User: The target is an amino acid-binding protein from the PVC group.

Target sequence: MKLNQLSIFAENKPGSLNKICKLLAENDIDILTLSLADTTDFGILRIITKDWEKARDVLTRNQIIVRVTDVVAVEVPNRPGGMCSILDTLSRYSINVEYMYAFAATKAAVIIFRFDAPDVAIEKLKADNAVKFVEPKDIFQ

Starting nanobody, numbered sequentially: QVQLQESGGGLVQPGGSLRLSCAASGTTDSLPPMGWYRQAPGKERELVASISPGGKVKYAESVEGRFTISRDNVKNTLYLQMNSLKPEDTAMYYCRDLLLDSWGQGTQVTVSS

In silico complex, binder last:
Amino acid sequence: MKLNQLSIFAENKPGSLNKICKLLAENDIDILTLSLADTTDFGILRIITKDWEKARDVLTRNQIIVRVTDVVAVEVPNRPGGMCSILDTLSRYSINVEYMYAFAATKAAVIIFRFDAPDVAIEKLKADNAVKFVEPKDIFQ
Amino acid sequence: QVQLQESGGGLVQPGGSLRLSCAASGTTDSLPPMGWYRQAPGKERELVASISPGGKVKYAESVEGRFTISRDNVKNTLYLQMNSLKPEDTAMYYCRDLLLDSWGQGTQVTVSS
């Protein structure tokens, strides 16, 4: 149910993101999707990658501050209102979303959600079959 | 797994001082960007102060000049020195790892005449 996201600290200055991307590329780490959260003081680069343990180790060896964050992938129905349906469900269960970002998979859009209590959110959503979870094996084909 | 433990809260009279601490454990990484937040009864959590790994600090207007955030990268500990405390500073104070978006359990600060 949960994916391991890397949350990477990036200084708010030119070249910071390029350095991270080059380091990952030099170590044959493919980025499936990413999101950049830019605060006034610093950036948070969020990535999904198949071999996240290798990616984490590469970043850490190169003195890049990184955290592993639990996130949940959900399929968005490919029709008008598909995203609204998911958000309505989250609201109905009082599930708080810290952030989210999307990417296009082969047949469907996938939303990556960060919940403040991921295990609680998953249990609520599973109990009602309220959303279609996307498993790691289905993302990294 | 990163664990955050706040301490240093308590009851203090207006004009008094407290020093909050937040010990981070469960990681070999340097401290990420860290913040102190507070939540008064019936209010939303609000940022009080933040500090980057490079030492850049930011304060809420309501506490600027009275509070000082600092970090000890050897001990992986975050501090908040609170001076000239006012009743409106009464709140539960939380330490936050801004990269992981995780919270400590909080420490209560009560400023009461």
């Amino acid at each position: 149910m949960k994916l391991n996201q890397l949350s990477i600290f990036a200084e708010n200055k030119p070249g910071s993101l390029n350095k991270i991307c080059k380091l990952l590329a030099e170590n044959d780490i493919d980025i499936l999707t990413l999101s950049l959260a830019d605060t006034t003081d610093f950036g948070i680069l969020r990535i999904i990658t198949k071999d996240w343990e290798k990616a984490r180790d590469v970043l850490t060896r190169n003195q890049i501050i990184v955290r592993v964050t639990d996130v949940v992938a959900v399929e968005v129905p490919n029709r008008p209102g598909g995203m609204c349906s998911i958000l309505d469900t989250l609201s109905r269960y009082s599930i708080n979303v810290e952030y989210m970002y999307a990417f296009a998979a082969t047949k469907a859009a996938v939303i990556i959600f960060r919940f403040d209590a991921p295990d609680v959110a998953i249990e609520k959503l599973k109990a009602d079959n309220a959303v279609k979870f996307v498993e790691p094996k289905d993302i990294f084909q | 797994q990163v664990q955050l433990q706040e301490s240093g809260g308590g009851l203090v009279q207006p004009g008094g001082s407290l020093r909050l601490s937040c010990a981070a454990s469960g990681t070999t990484d340097s401290l990420p960007p860290m913040g102190w937040y507070r939540q008064a009864p019936g209010k939303e959590r609000e940022l009080v102060a933040s500090i980057s790994p490079g030492g850049k600090v930011k304060y809420a207007e309501s506490v600027e000049g009275r509070f000082t955030i600092s970090r000890d990268n050897v001990k992986n500990t975050l501090y908040l020195q609170m001076n000239s405390l006012k009743p409106e500073d009464t709140a539960m104070y939380y330490c936050r790892d801004l990269l992981l978006d995780s919270w400590g359990q909080g420490t209560q600060v009560t400023v009461s005449s």

Reply: All structures and binding effects here are computed predictions, not measurements.

User: What is your verdict on p.Leu99Thr: help, hindrance or neither?

Reply: A large predicted hindrance. Leu99, in the binder's CDR3, lies against target Ser7, Ile8, Phe9, Ile44, Ile65, Val66 and Arg67. With threonine, no reliable complex emerges. It is probably too short and polar for this largely hydrophobic patch.

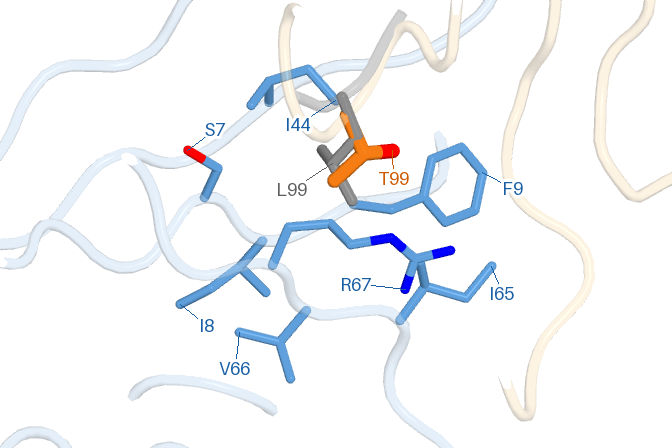
Close-up of p.Leu99Thr near target Phe9, Ile44 and Ile65, with the old side chain gray, the new one orange and target residues blue. Only one of the repeated predictions is pictured each time, with dashes for its possible hydrogen bonds; the text goes by what most predictions agree on, which may be fewer bonds.

User: Does p.Leu99Gln/p.Leu100Tyr gain or lose affinity?

Reply: It loses much of its predicted affinity. Binder Leu100 rests on target Arg67 and Thr69, but the variant's placement is uncertain. Polar glutamine may suit the hydrophobic patch poorly, though tyrosine could contribute.

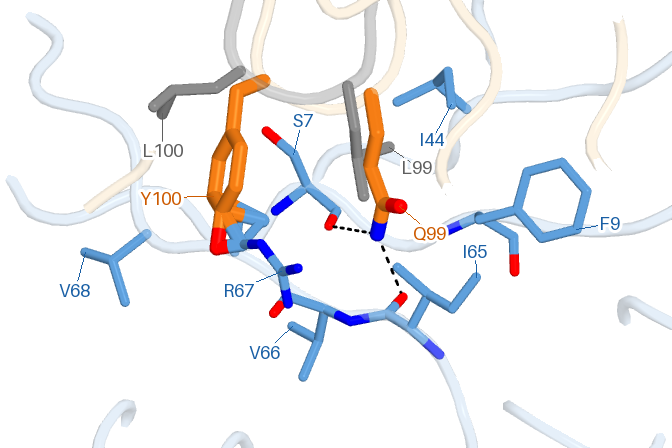
p.Leu99Gln/p.Leu100Tyr near target Phe9, Ile44 and Arg67.

User: Would p.Leu99Met/p.Leu100Phe be a step backward?

Reply: Yes, predicted binding worsens. Methionine keeps only target Ser7, Ile8 and Phe9, phenylalanine keeps only Arg67, and binder Val2 leaves Arg67. Both replacements are hydrophobic, so shape seems to matter too.

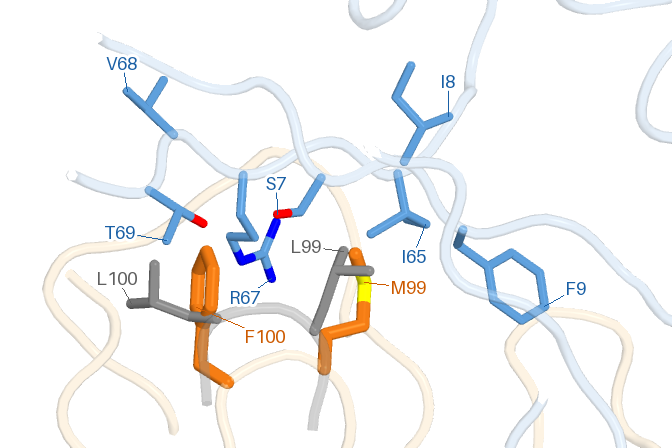
p.Leu99Met/p.Leu100Phe near target Ser7, Phe9 and Arg67.

User: Is p.Asp97Arg/p.Leu98Ala worth pursuing?

Reply: No, it is predicted to bind far worse, with no dependable docking. In CDR3, Asp97 forms a salt bridge with target Arg67, and Leu98 touches target Phe42. Charge repulsion, lost packing or both could be responsible.

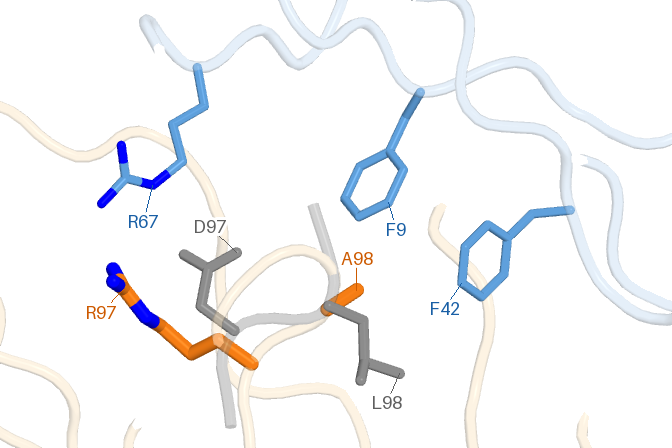
p.Asp97Arg/p.Leu98Ala near target Phe9, Phe42 and Arg67.

User: Does p.Leu98Lys/p.Leu99Gln help or hinder?

Reply: It hinders predicted binding, and the pose is unresolved. Replacing both leucines with charged or polar residues plausibly weakens packing around target Phe42 and Phe9.

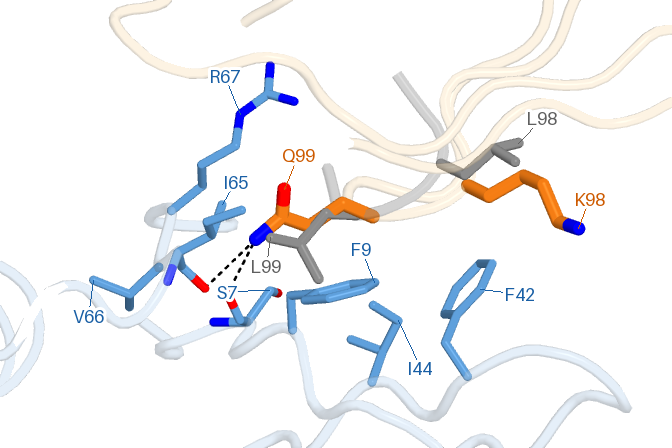
p.Leu98Lys/p.Leu99Gln near target Phe9, Phe42 and Ile44.

User: Tell me whether p.Pro33Val/p.Ser52Asp gains or loses affinity.

Reply: It gains predicted affinity and becomes the baseline. Valine in CDR1 keeps proline's contacts with target Phe9 and Phe42. Asp52 in CDR2 reaches both rings, whereas serine had no consistent partner. Binder Leu99 adds backbone hydrogen bonds to target Ser7 and Thr69, though it leaves Ile8, and binder Val2 and Asp97 release target Arg67. The overall fit may be better, but neither mutation can be credited alone.

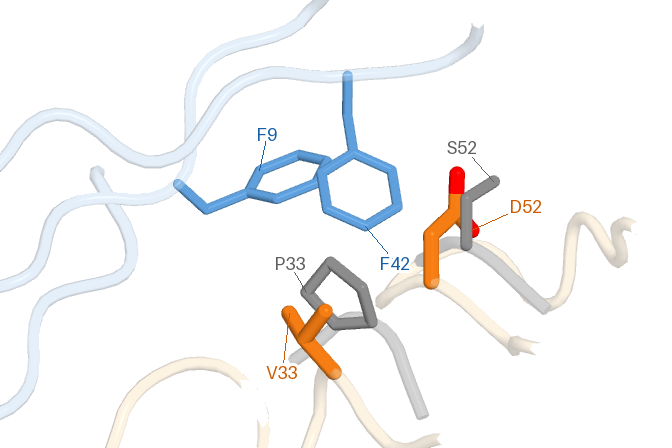
p.Pro33Val/p.Ser52Asp beside target Phe9 and Phe42.

User: Would p.Arg96Asn set the binder back?

Reply: Yes, predicted binding worsens sharply, leaving no trustworthy pose. Arg96 in CDR3 pairs with target Glu98, despite sitting near the positive target Arg46. Asparagine has neither its reach nor its charge, which may explain the loss.

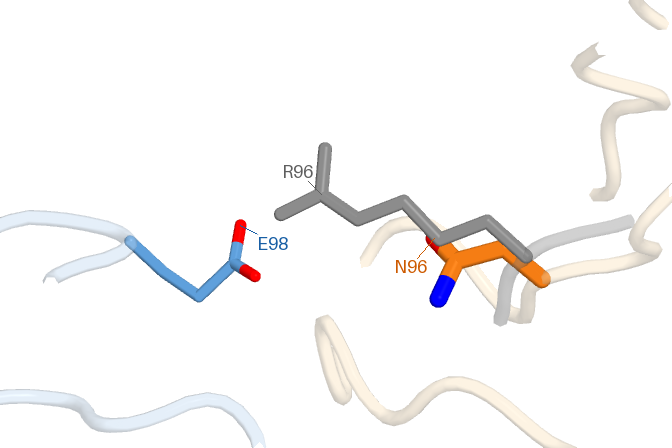
p.Arg96Asn near target Glu98.

User: Is p.Pro32Arg/p.Asp101Trp worth pursuing?

Reply: No, modelled binding is far worse and the docking unreliable. Pro32 in CDR1 touches target Ile65. Asp101 in CDR3 forms a salt bridge with target Arg46 and hydrogen bonds with Tyr99 and Arg114. Bulky tryptophan could disrupt that network, and arginine may fit poorly beside isoleucine.

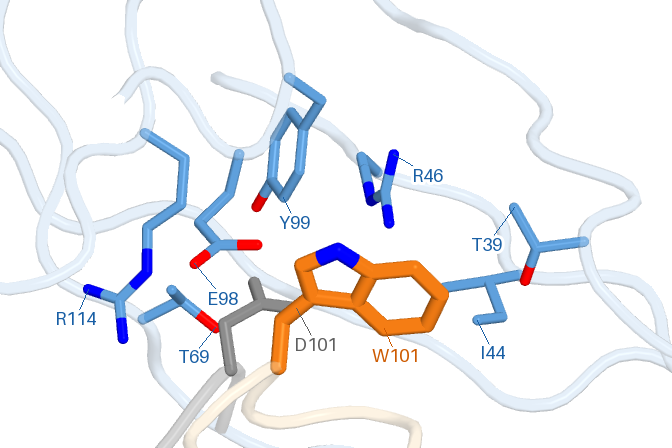
p.Asp101Trp near target Arg46, Tyr99 and Arg114.

User: What is your verdict on p.Lys58Gly?

Reply: A predicted help, and the new baseline. This CDR2 lysine only grazes target Thr40 and Asp41, and glycine grazes Asp41. Elsewhere, binder Ser30 gains a hydrogen bond to target Arg67, and Leu98 settles on target Phe42. However, binder Lys56 and Arg96 lose their salt bridges to target Asp41 and Glu98, and Leu99 leaves target Phe9. The contacts do not clearly explain the gain.

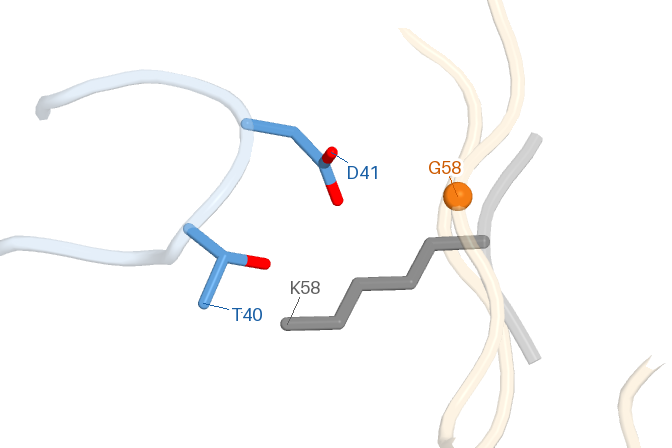
p.Lys58Gly near target Thr40 and Asp41.

User: Does p.Pro32Leu/p.Leu100Glu gain or lose affinity?

Reply: It loses predicted affinity. Glutamate keeps leucine's contact with target Arg67, adding a salt bridge there and a backbone hydrogen bond with Arg114. But binder Leu32 retains only Ile65, whereas proline also touched Arg67, and binder Ser30 loses its backbone bond to that arginine. The weaker CDR1 grip may outweigh the new ion pair.

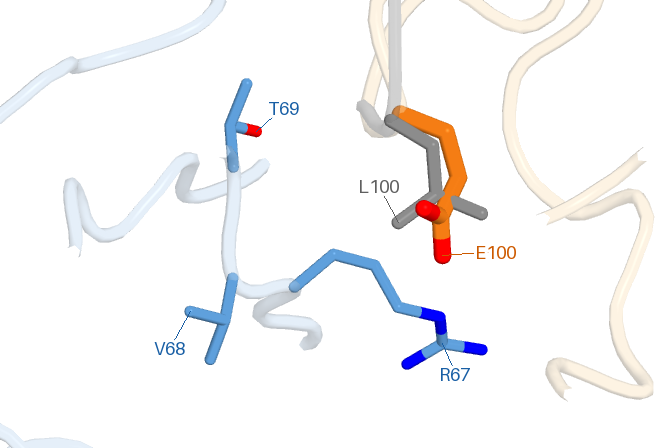
p.Leu100Glu near target Arg67, Val68 and Thr69.

User: Would p.Asp101Gly be a step backward?

Reply: Yes, a large one in predicted binding, with no credible pose. Glycine removes the carboxylate held among target Arg46, Tyr99 and Arg114, and may loosen CDR3. Changed alone, this aspartate looks like an anchor.

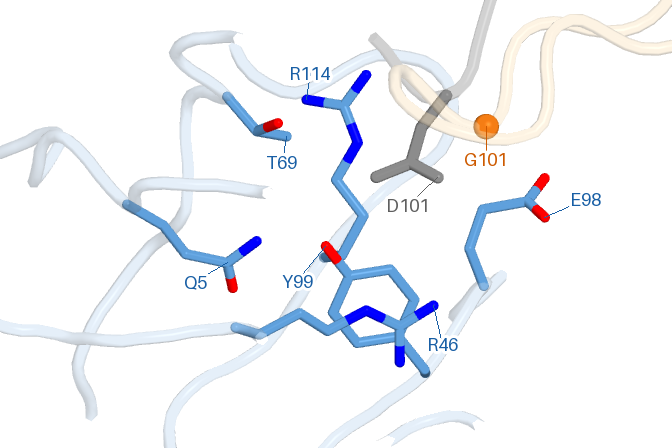
p.Asp101Gly near target Arg46, Tyr99 and Arg114.

User: Is p.Val33Leu/p.Gly54Lys worth pursuing?

Reply: Yes, it is predicted to bind better and becomes the baseline. The longer leucine keeps target Phe9 and Phe42 and also reaches Ile44. In CDR2, Lys54 forms a salt bridge with target Glu11, where glycine had no steady partner. Binder Arg96 regains target Glu98, Leu99 regains Phe9, and Asp101 moves its salt bridge from Arg46 to Arg114. Fuller packing and charge pairing could both contribute.

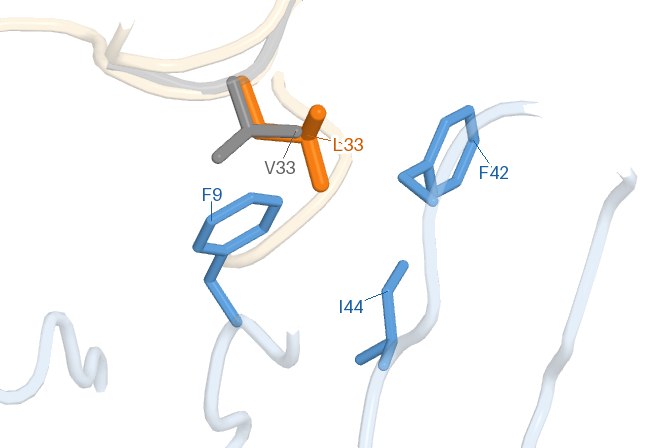
p.Val33Leu beside target Phe9, Phe42 and Ile44.

User: Is p.Leu99Ile/p.Asp101Asn a help, a hindrance or neither?

Reply: A large predicted hindrance, with the binder's position left uncertain. Isoleucine branches closer to the backbone, possibly spoiling the fit against target Phe9 and Ile44, while neutral asparagine cannot keep the salt bridge with target Arg114. Their effects cannot be separated.

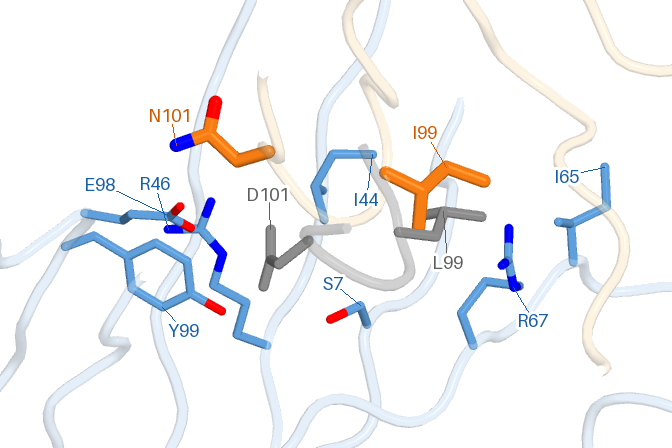
p.Leu99Ile/p.Asp101Asn near target Ile44, Arg46 and Tyr99.

User: Tell me whether p.Thr28Pro gains or loses affinity.

Reply: Neither; predicted affinity is about the same, so the baseline stays. Neither residue at this CDR1 position engages the target consistently. Binder Asp101 regains target Arg46, while Ser30 and Leu99 lose backbone bonds to target Arg67 and Thr69, perhaps an even trade.

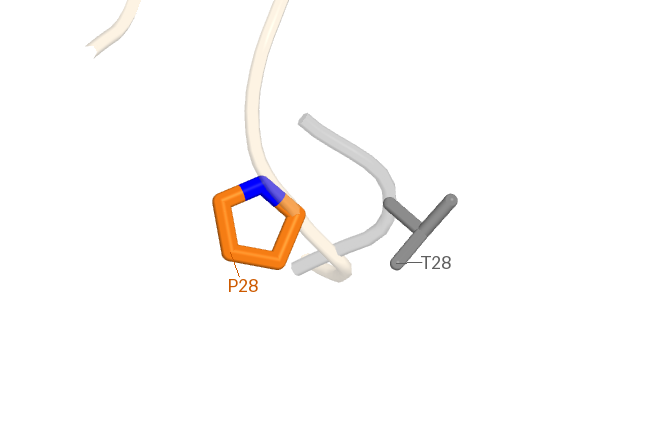
p.Thr28Pro, with no target residue close enough to draw.

User: Would p.Leu33Met be a step backward?

Reply: Yes, predicted binding worsens. Methionine touches the same target Phe9, Phe42 and Ile44, but binder Leu99 slips off Phe9. The flexible, unbranched chain may support this cluster less well than leucine.

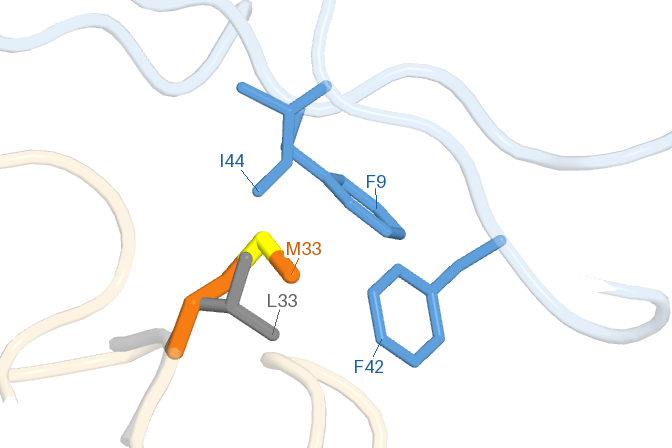
p.Leu33Met beside target Phe9, Phe42 and Ile44.

User: Is p.Ser50Asp/p.Leu99Phe worth pursuing?

Reply: No, it is expected to bind far worse. Ser50 in CDR2 only brushes target Asp41 and Phe42, and aspartate puts a like charge beside Asp41. Phenylalanine adds contacts with target Ile8 and Ile65 but loses leucine's backbone bonds to Ser7 and Thr69. Repulsion and crowding are both plausible causes.

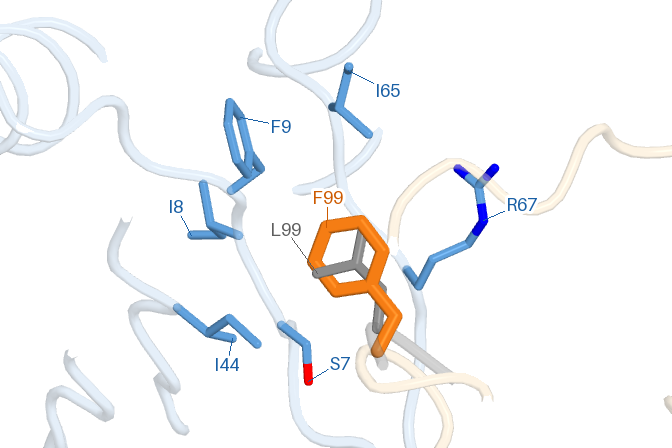
p.Leu99Phe near target Ser7, Phe9 and Ile65.

User: What is your verdict on p.Asp29Ile/p.Leu99Phe?

Reply: A large predicted hindrance. Asp29 in CDR1 skims target Arg67, and isoleucine has no lasting contact. Phenylalanine again reaches target Ile8 and Ile65, but loses Ile44 and the backbone bond to Ser7, while binder Leu100 leaves Arg67. Both Phe99 variants fare badly, suggesting the ring is too bulky, though it is never tested alone.

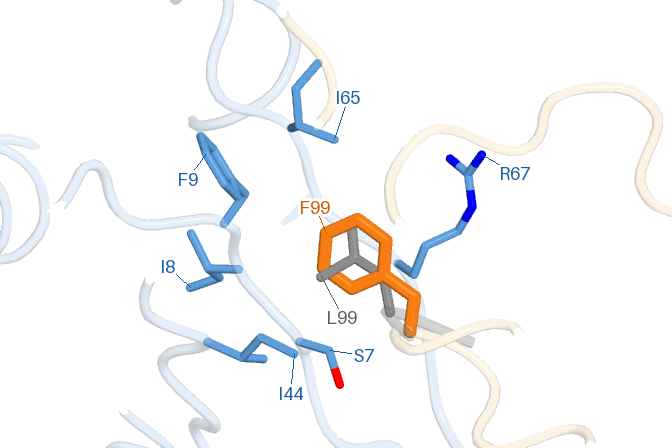
p.Leu99Phe near target Phe9, Ile44 and Arg67.

User: Does p.Val57Ser gain or lose affinity?

Reply: Neither; predicted affinity barely moves, and the baseline stays. This CDR2 valine hardly meets target Asp41, and serine has no steady contact, so little seems to be at stake.

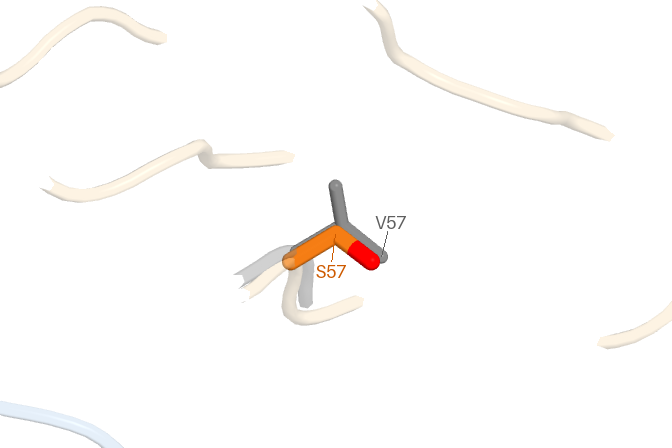
p.Val57Ser, with no target residue close enough to draw.

User: Which design is best overall?

Reply: The one carrying p.Pro33Leu/p.Ser52Asp/p.Gly54Lys/p.Lys58Gly. It is predicted to bind far better than the starting nanobody, with moderate confidence in its interface.

Final sequence: QVQLQESGGGLVQPGGSLRLSCAASGTTDSLPLMGWYRQAPGKERELVASIDPKGKVGYAESVEGRFTISRDNVKNTLYLQMNSLKPEDTAMYYCRDLLLDSWGQGTQVTVSS

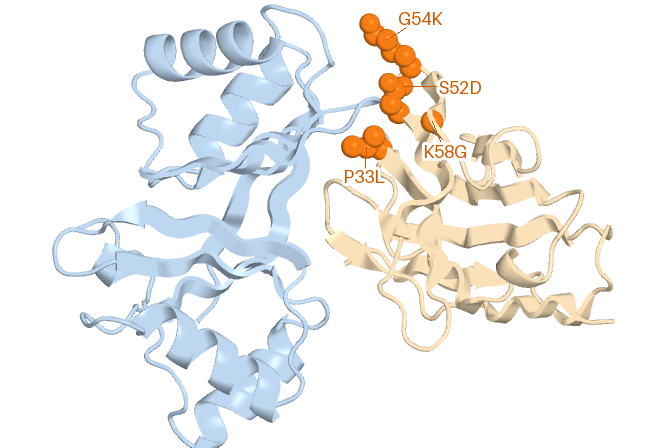
The final complex, with the target pale blue, the binder pale orange and side chains that differ from the start as orange spheres.

User: What does this target want from a binder?

Reply: The predictions favor well-fitted aliphatic side chains over target Phe9, Phe42 and Ile44, supplied by leucines at binder positions 33, 98 and 99. Leu99 also makes backbone hydrogen bonds to target Ser7 and Thr69, and every variant replacing it fares worse. Binder Pro32 and Leu100 rest on target Arg67.

Around that core, they favor complementary charges: binder Asp101 by target Arg114 and Tyr99, and Arg96 by target Glu98. Binder Lys54, facing target Glu11, and Asp52, against Phe9, also belong to the best design, though each arrives with another mutation. Glycine is preferred to lysine at binder position 58, while 28 and 57 tolerate the changes tried.

The predictions argue against polar or bulky residues at binder position 99, methionine at 33, and removing the charge at 96 or 101. Extra contacts or a new salt bridge do not guarantee better predicted binding.